# Substitutions in a nanobody designed against a YmaF family protein

A tyrosine on a β-strand marks the site on this target, a YmaF family protein from Bacillota. Around it lie aliphatic side chains, a glutamate, an arginine and a threonine-rich loop. All structures and binding effects described here are computed, not measured.

Target sequence (possibly a single domain): MDNPNQNLSNNAKQTHVHEIQGSVEIAEQNDPHSHRFATISGEAIPYGMDHYHEVSFKTDFFREHYHEFQGHTTTAIPIGNSHLHYLESVTTANAGHKHGFRFATLIDDPTSGQH

Starting nanobody sequence: EVQLLESGGGEVQPGGSLRLSCAASGFGAIILSMSWYRQAPGKQREWVSTIFYDGITEYAESVKGRFTISRDNAKNTLYLQMSSLRAEDTAVYYCATFVLDVSSGSLTFPEYWGQGTLVTVKP

Predicted structure:
């Protein structure tokens, strides 16, 4: 049976993504260290009249381990004519510890095709 | 500059309730998250709860089901409703906020902390 909500066809389109990069917070009192991450978000996921993005990454490999994360951003935060998103969370545990992290995405401002 | 002022701390019996408030002032920045932390004597400060820009909330496992974080966006005031209080909840509770600031011509993400409010759960 067909879904009566016409917005479902729009949700199947490619939308936009954000570049993400950062460093996790220092952890381990006996061996203080950090890790770096860089990735691209998933496509926009509708939430009412707004949206958010899924985030998945592995950190760099450092001190013979890495950490992972999977979750999602906040809804859009307006900046001028564009927007960005925020995420604050903790990584998975590895080597007996976790790292907190936070980032704002880059703004949604692709430059391809503009002259 | 954001300034944070906590209130609502005090003494309470086990099983009791308290509501903490954190008033934020000094505007011009977008509040990305507001959090409660606590520090018991002789212990490291620990995270309690966070409410994000979009209203999503998260809780430390030790307080889930007992504490509720909320925010009044019109007043820029953060609340922590604490119930079923236990002796281990005795601590100084701190409000913290993480903001997006564009005033310098680039994006910065300063963090602000209040001075704390003491919660004592009697044995």
């Amino acid at each position: 049976m067909d879904n009566p909500n016409q917005n479902l066809s729009n949700n199947a389109k490619q939308t936009h993504v954000h570049e993400i990069q950062g460093s996790v917070e220092i952890a381990e009192q006996n061996d203080p260290h950090s890790h770096r991450f860089a990735t691209i978000s998933g496509e926009a996921i509708p939430y009412g009249m707004d949206h958010y993005h899924e985030v998945s990454f592995k950190t760099d490999f450092f001190r013979e381990h890495y950490h992972e994360f999977q979750g999602h951003t906040t809804t859009a935060i307006p900046i001028g004519n564009s927007h960005l998103h925020y995420l604050e969370s903790v990584t998975t545990a590895n080597a007996g510890h976790k790292h907190g992290f936070r980032f704002a995405t880059l703004i949604d401002d692709p430059t391809s095709g503009q002259h | 500059e954001v300034q944070l002022l906590e209130s609502g701390g005090g003494e309470v019996q086990p099983g009791g309730s308290l509501r903490l408030s954190c008033a934020a002032s000094g505007f011009g920045a977008i509040i990305l998250s507001m959090s409660w932390y606590r520090q018991a004597p002789g212990k490291q400060r620990e995270w309690v709860s966070t409410i994000f820009y979009d209203g999503i909330t998260e809780y430390a496992e030790s307080v889930k089901g007992r504490f509720t974080i909320s925010r009044d966006n019109a007043k820029n005031t953060l609340y922590l409703q604490m119930s079923s209080l236990r002796a281990e909840d005795t601590a100084v509770y701190y409000c913290a906020t993480f903001v997006l600031d564009v005033s310098s011509g680039s994006l910065t993400f300063p963090e602000y902390w209040g001075q704390g409010t003491l919660v004592t759960v009697k044995p």

Numbering is sequential along each chain and follows no antibody scheme. In the starting model, binder L32 (CDR1), F52 (CDR2) and F98 (CDR3) surround that tyrosine, target Y86. Each trial modifies the parent, meaning the best design so far.

## Trial 1: F52Y/D54A

The F52Y/D54A variant is predicted to bind far more weakly than the starting design. In the parent's CDR2, F52 lies against target Y86 and E88, while D54 meets target T74 and T75 and hydrogen-bonds to the T75 backbone. Alanine cannot make that bond, and tyrosine adds a hydroxyl at the interface. Either could be costly, but the variant cannot be placed reliably on the target.

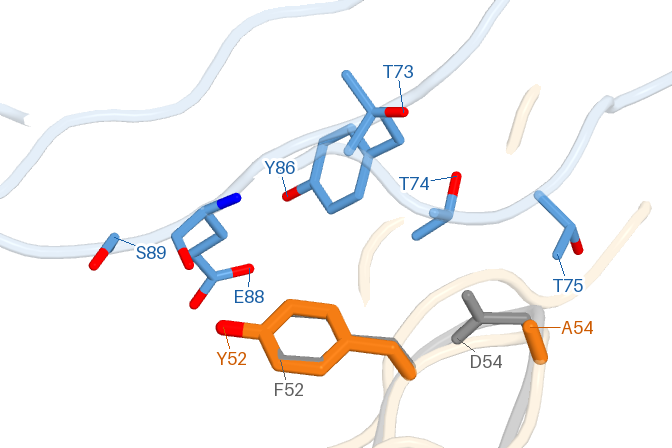
F52Y/D54A overlaid on the parent's pose near target T74, T75, Y86 and E88, with old side chains gray, new ones orange and target residues blue. Throughout, dashed lines are the polar contacts of just the one model drawn; the text follows the consensus of the predictions, so the two can differ.

## Trial 2: D54N

D54N alone gives much weaker predicted binding, with no dependable model of the complex. Asparagine keeps the size of aspartate but loses the charge and trades an acceptor oxygen for a donor group. This suggests that the target loop at T74 and T75 favors a carboxylate.

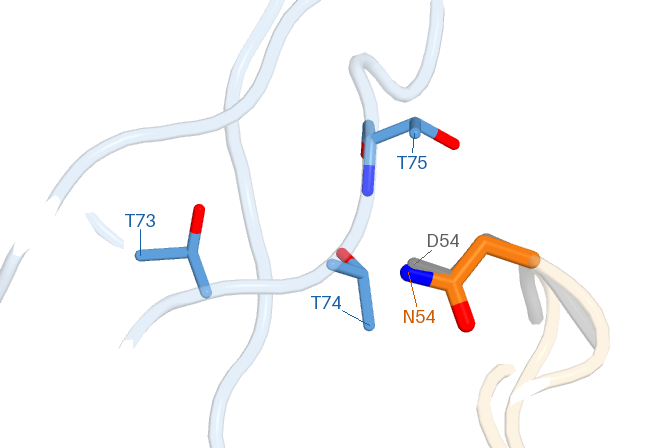
D54N overlaid on the parent's pose beside target T73, T74 and T75.

## Trial 3: T50V/P110T

With T50V/P110T, the nanobody is predicted to bind more tightly, and both substitutions are carried forward. Binder position 50 in CDR2 only grazes target E88 before and after, and position 110 in CDR3 has no persistent contact. Binder L100 also loses touch with target I79. The contacts do not explain the gain, and neither substitution can be credited alone.

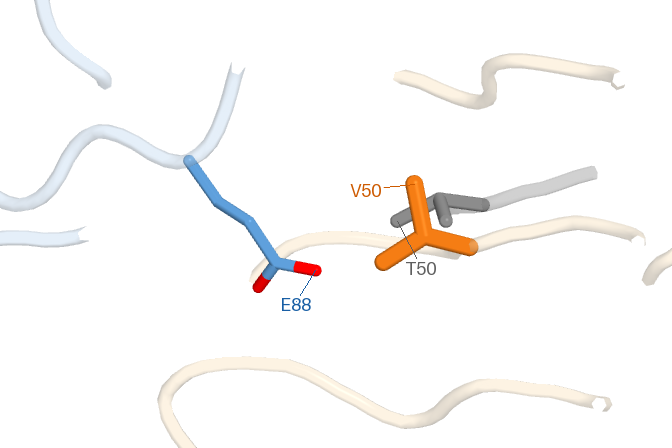
T50V beside target E88.

## Trial 4: D101Y

Adding D101Y tightens predicted binding, making this variant the parent. Neither side chain at this CDR3 position engages the target consistently. Removing a charge or altering the loop's preferred shape might help indirectly, but the contacts offer no explanation.

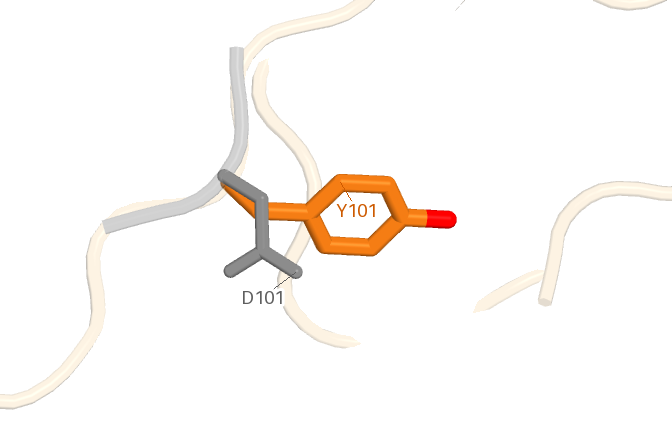
D101Y, with no target residue near enough to be drawn.

## Trial 5: Y53M

The Y53M variant is predicted to bind far more weakly. Methionine still touches target I77 from CDR2, but binder D54 loses its packing with target T75, and binder L100 leaves target L84. A rigid ring may brace this part of the interface better than a flexible chain does.

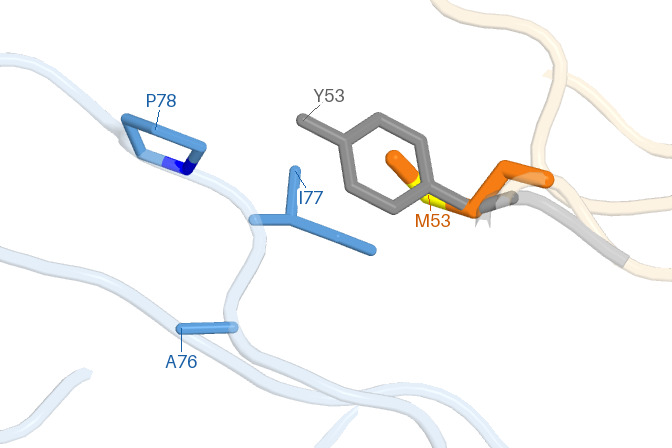
Y53M beside target A76, I77 and P78.

## Trial 6: G28T/F52L/I56V/E111Q

Together, G28T/F52L/I56V/E111Q yield a design predicted to bind more tightly, which becomes the parent. Binder F52 touches target T74, Y86 and E88 beforehand, and the smaller leucine keeps T74 and Y86 while releasing E88. In CDR3, the salt bridge from E111 to target R102 becomes a hydrogen bond from Q111. Positions 28 (CDR1) and 56 (CDR2) make no lasting contact in either form. Withdrawing a nonpolar ring from a carboxylate may help, although no substitution is isolated here.

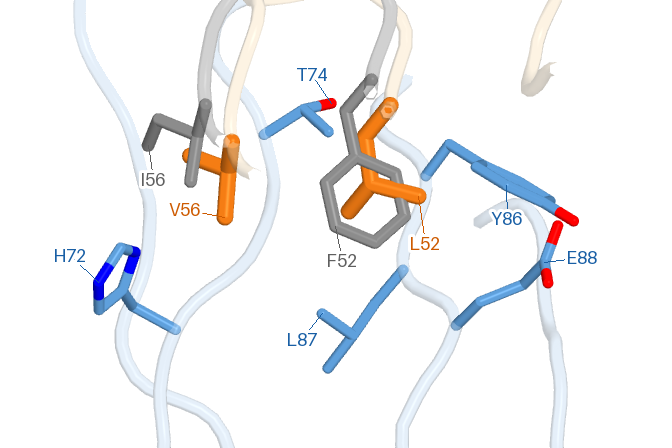
F52L/I56V with target T74, Y86 and E88.

## Trial 7: I30V/L32Y

For I30V/L32Y, predicted binding is far weaker. In the parent's CDR1, I30 rests on target I77 and L32 on target Y86, and neither replacement maintains a contact. The nanobody shifts, bringing its framework residues Y37, K43 and W47 to target E25, Q29 and V90, respectively. It loses the hydrogen bonds from Q44 to target Q29 and from Q111 to target R102, along with D54's packing against target T75. The shorter valine, the bulkier tyrosine or both may spoil the original fit.

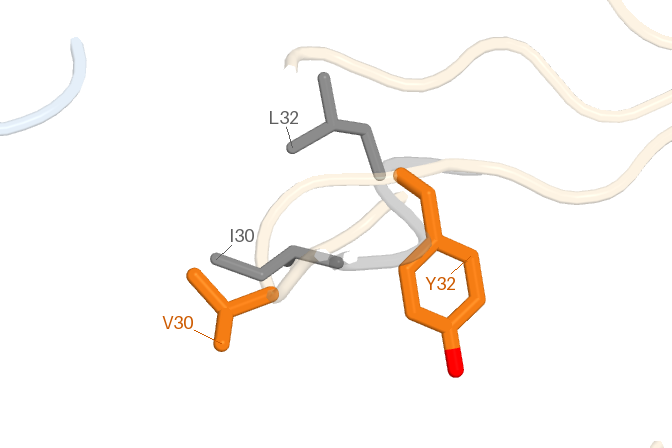
I30V/L32Y, with the parent overlaid on the new pose and no target residue near enough to be drawn.

## Trial 8: I30W/L32W/D54L/F98Q

The I30W/L32W/D54L/F98Q design is expected to bind much more weakly, and its position on the target is uncertain. Large indoles replace the aliphatic groups facing target I77 and Y86. Leucine cannot reproduce the hydrogen bond to target T75, and glutamine removes the ring lying against target Y86 and R102. Any of these could contribute.

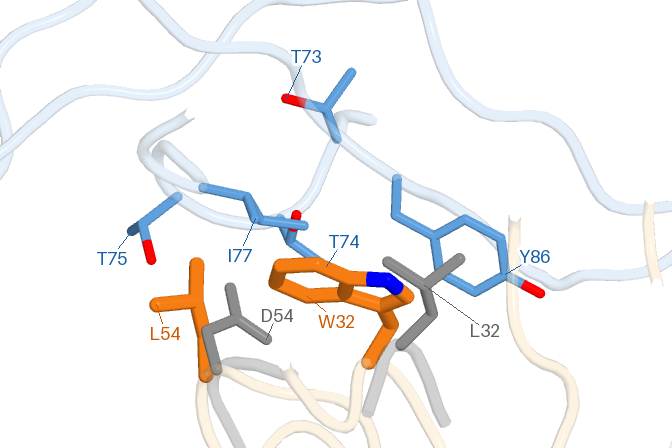
L32W/D54L overlaid on the parent's pose near target T74, T75, I77 and Y86.

## Trial 9: L32M/S33R/V50R/L52A

Predicted binding falls steeply with L32M/S33R/V50R/L52A, and no reliable arrangement emerges. In the parent, S33 of CDR1 hydrogen-bonds to target E88, which binder V50 brushes. Arginines would complement that glutamate in charge but may be too long for the space. Both leucines touching target Y86 also change, so the cause remains open.

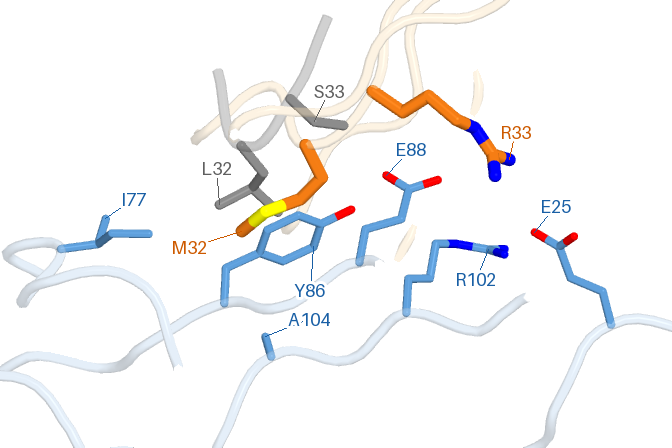
S33R/L32M with target I77, Y86, E88 and R102.

## Trial 10: I30Q/F98S

The I30Q/F98S variant is predicted to bind more weakly. Binder Q30 still contacts target I77, while S98 makes a hydrogen bond to target Y86 in place of the ring's packing against Y86 and R102. Binder F109 moves from target A104 to Y86, binder S33 also reaches Y86, and binder S35 hydrogen-bonds to target E88. These additions apparently do not compensate for the nonpolar surface removed.

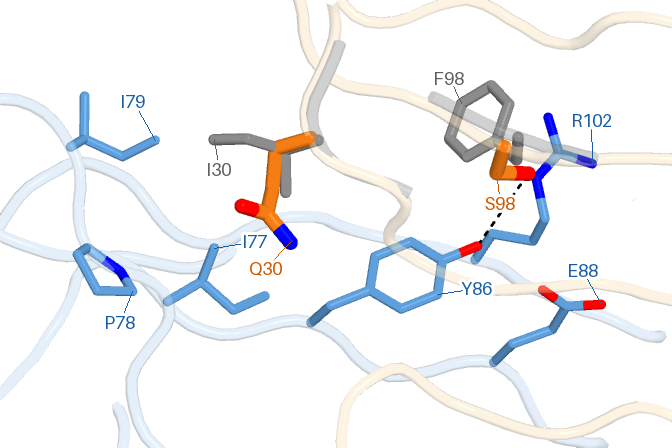
F98S/I30Q with target I77, Y86, E88 and R102.

## Trial 11: V50T/L52F/D54E/Q111E

With V50T/L52F/D54E/Q111E, modelled binding is far weaker. Binder positions 50, 52 and 111 revert to their starting residues: T50 skims target E88, F52 regains its E88 contact, and E111 restores the salt bridge to target R102. Binder E54 still touches target T74 and T75 but lacks the backbone hydrogen bond. Its extra methylene probably misplaces the carboxylate, though the reversions may share the cost.

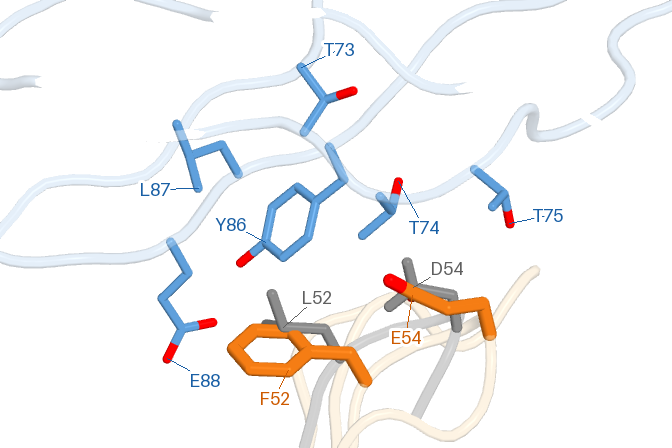
L52F/D54E with target T74, T75, Y86 and E88.

## Trial 12: L32E/S33N/Y53F/V102S

The L32E/S33N/Y53F/V102S combination is predicted to bind far more weakly and gives no trustworthy complex. It puts a charge where leucine meets target Y86, enlarges the hydrogen-bond partner of target E88, and strips the hydroxyl from the ring on target I77. In CDR3, serine replaces a valine resting on target I79. Making nonpolar contacts polar is a plausible cause, but the effects cannot be separated.

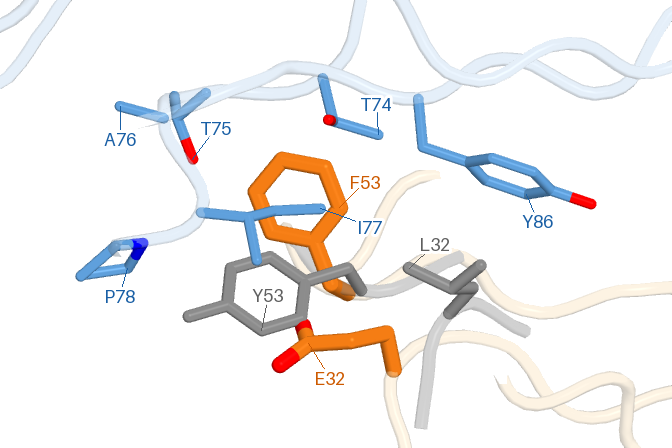
Y53F/L32E overlaid on the parent's pose near target T75, I77 and Y86.

## Trial 13: L32F

On its own, L32F greatly weakens predicted binding. Phenylalanine keeps the contact with target Y86 and also reaches target I77 and L84, so lost contacts do not explain the result. The ring may crowd a space that leucine fills comfortably.

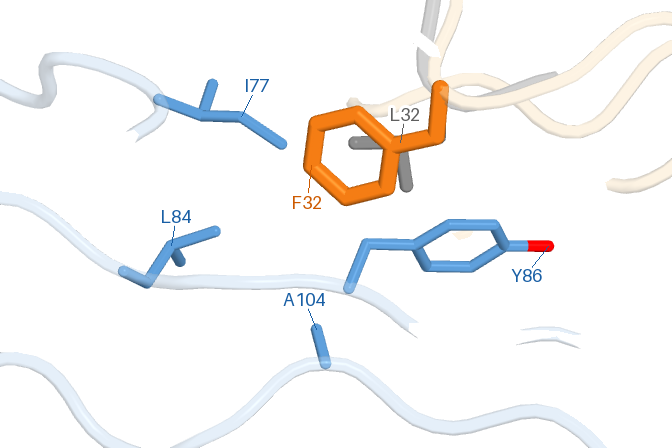
L32F among target I77, L84, Y86 and A104.

## Trial 14: L52Y

The L52Y variant is predicted to bind much more weakly. Tyrosine retains target T74 and Y86, touches target E88 and hydrogen-bonds to its backbone. Elsewhere, binder Q44 loses its hydrogen bond to target Q29, and binder D54 its packing with target T75. The local gain seems to come at the expense of how the whole nanobody sits.

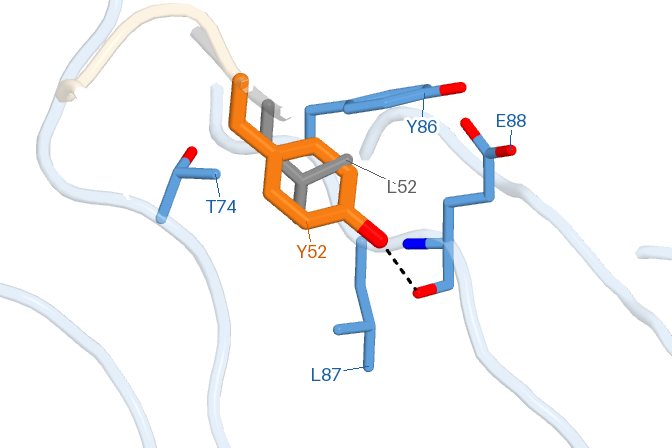
L52Y beside target T74, Y86, L87 and E88.

## Trial 15: L52H/D54N/F98D/V102F

Far weaker binding is predicted for L52H/D54N/F98D/V102F, whose placement is unresolved. It includes D54N, which is very costly alone in trial 2. It also replaces nonpolar partners of target Y86 with histidine and aspartate and enlarges the side chain facing target I79, changes whose separate effects are unknown.

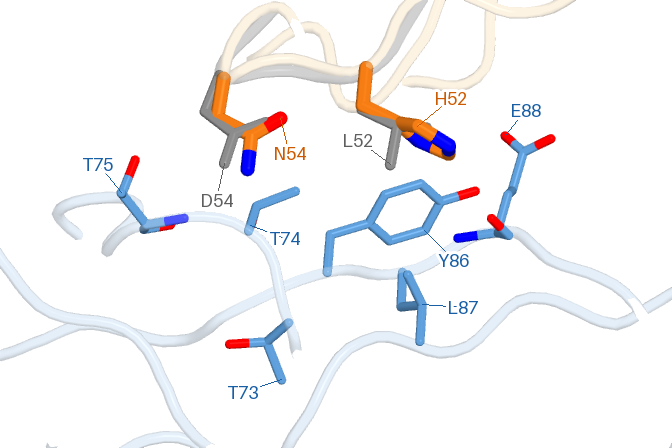
L52H/D54N overlaid on the parent's pose near target T74, T75, Y86 and E88.

## Trial 16: L32W

With L32W, the nanobody is predicted to bind far more weakly, and no binding geometry is well supported. Tryptophan is much larger than the leucine touching target Y86. Taken with L32F, the result points to a size or shape limit at this position.

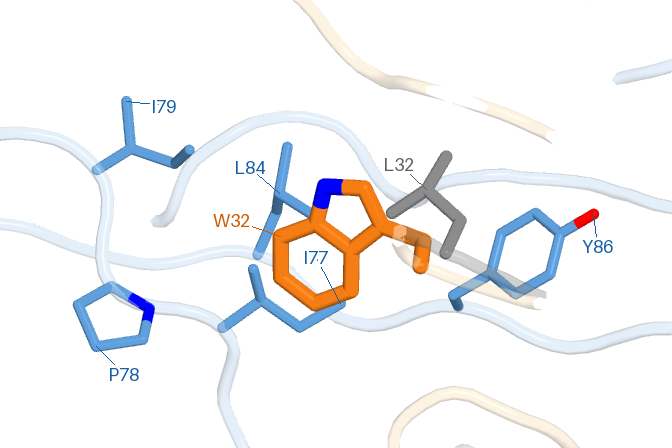
L32W overlaid on the parent's pose near target I77, L84 and Y86.

## Trial 17: V50T/L52Y/D54G/Q111E

V50T/L52Y/D54G/Q111E leads to much weaker predicted binding. Binder G54 only skims target T75 and makes no hydrogen bond, while binder Y52 contacts target E88 instead of T74 and Y86. Binder T50 has no stable contact, and Q44 loses its bond to target Q29. The restored salt bridge from E111 to target R102 evidently does not offset these changes.

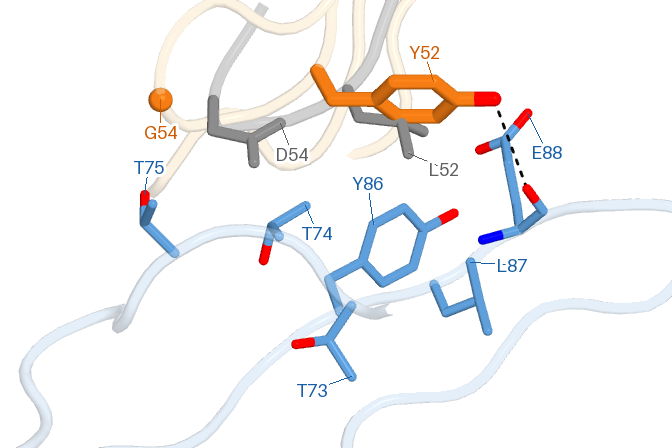
L52Y/D54G with target T74, T75, Y86 and E88.

## The resulting design and what the target wants

The best design is that of trial 6, carrying G28T/T50V/F52L/I56V/D101Y/P110T/E111Q. It is predicted to bind far more tightly than the starting nanobody, and its interface is modelled with confidence.

Final nanobody sequence: EVQLLESGGGEVQPGGSLRLSCAASGFTAIILSMSWYRQAPGKQREWVSVILYDGVTEYAESVKGRFTISRDNAKNTLYLQMSSLRAEDTAVYYCATFVLYVSSGSLTFTQYWGQGTLVTVKP

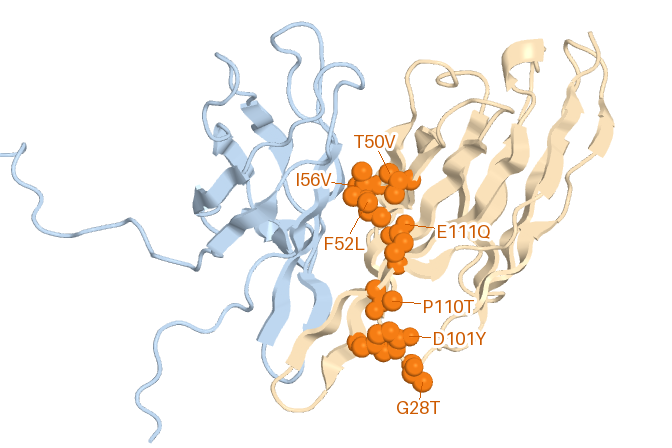
The final complex, with the target pale blue, the binder pale orange and side chains that differ from the start as orange spheres.

The predictions favor a close nonpolar fit around target Y86, with leucines at binder positions 32 and 52 and phenylalanine at 98. They also favor aspartate at 54, bonded to the target T75 backbone, and tyrosine over methionine at 53, against target I77. Single substitutions support the choices at 32, 52, 53 and 54, whereas F98 changes only in combinations.

The rest of the favored interface is less directly tested. Binder I30, V102 and F109 give target I77, I79 and A104 nonpolar partners, while binder S33, Q44 and Q111 hydrogen-bond to target E88, Q29 and R102. A salt bridge to R102 appears unnecessary.

The predictions disfavor aromatic residues at binder position 32, tyrosine at 52 and every tested design that replaces D54. Extra contacts from a larger side chain can accompany much weaker predicted binding, so fit appears to matter more than reach at this site.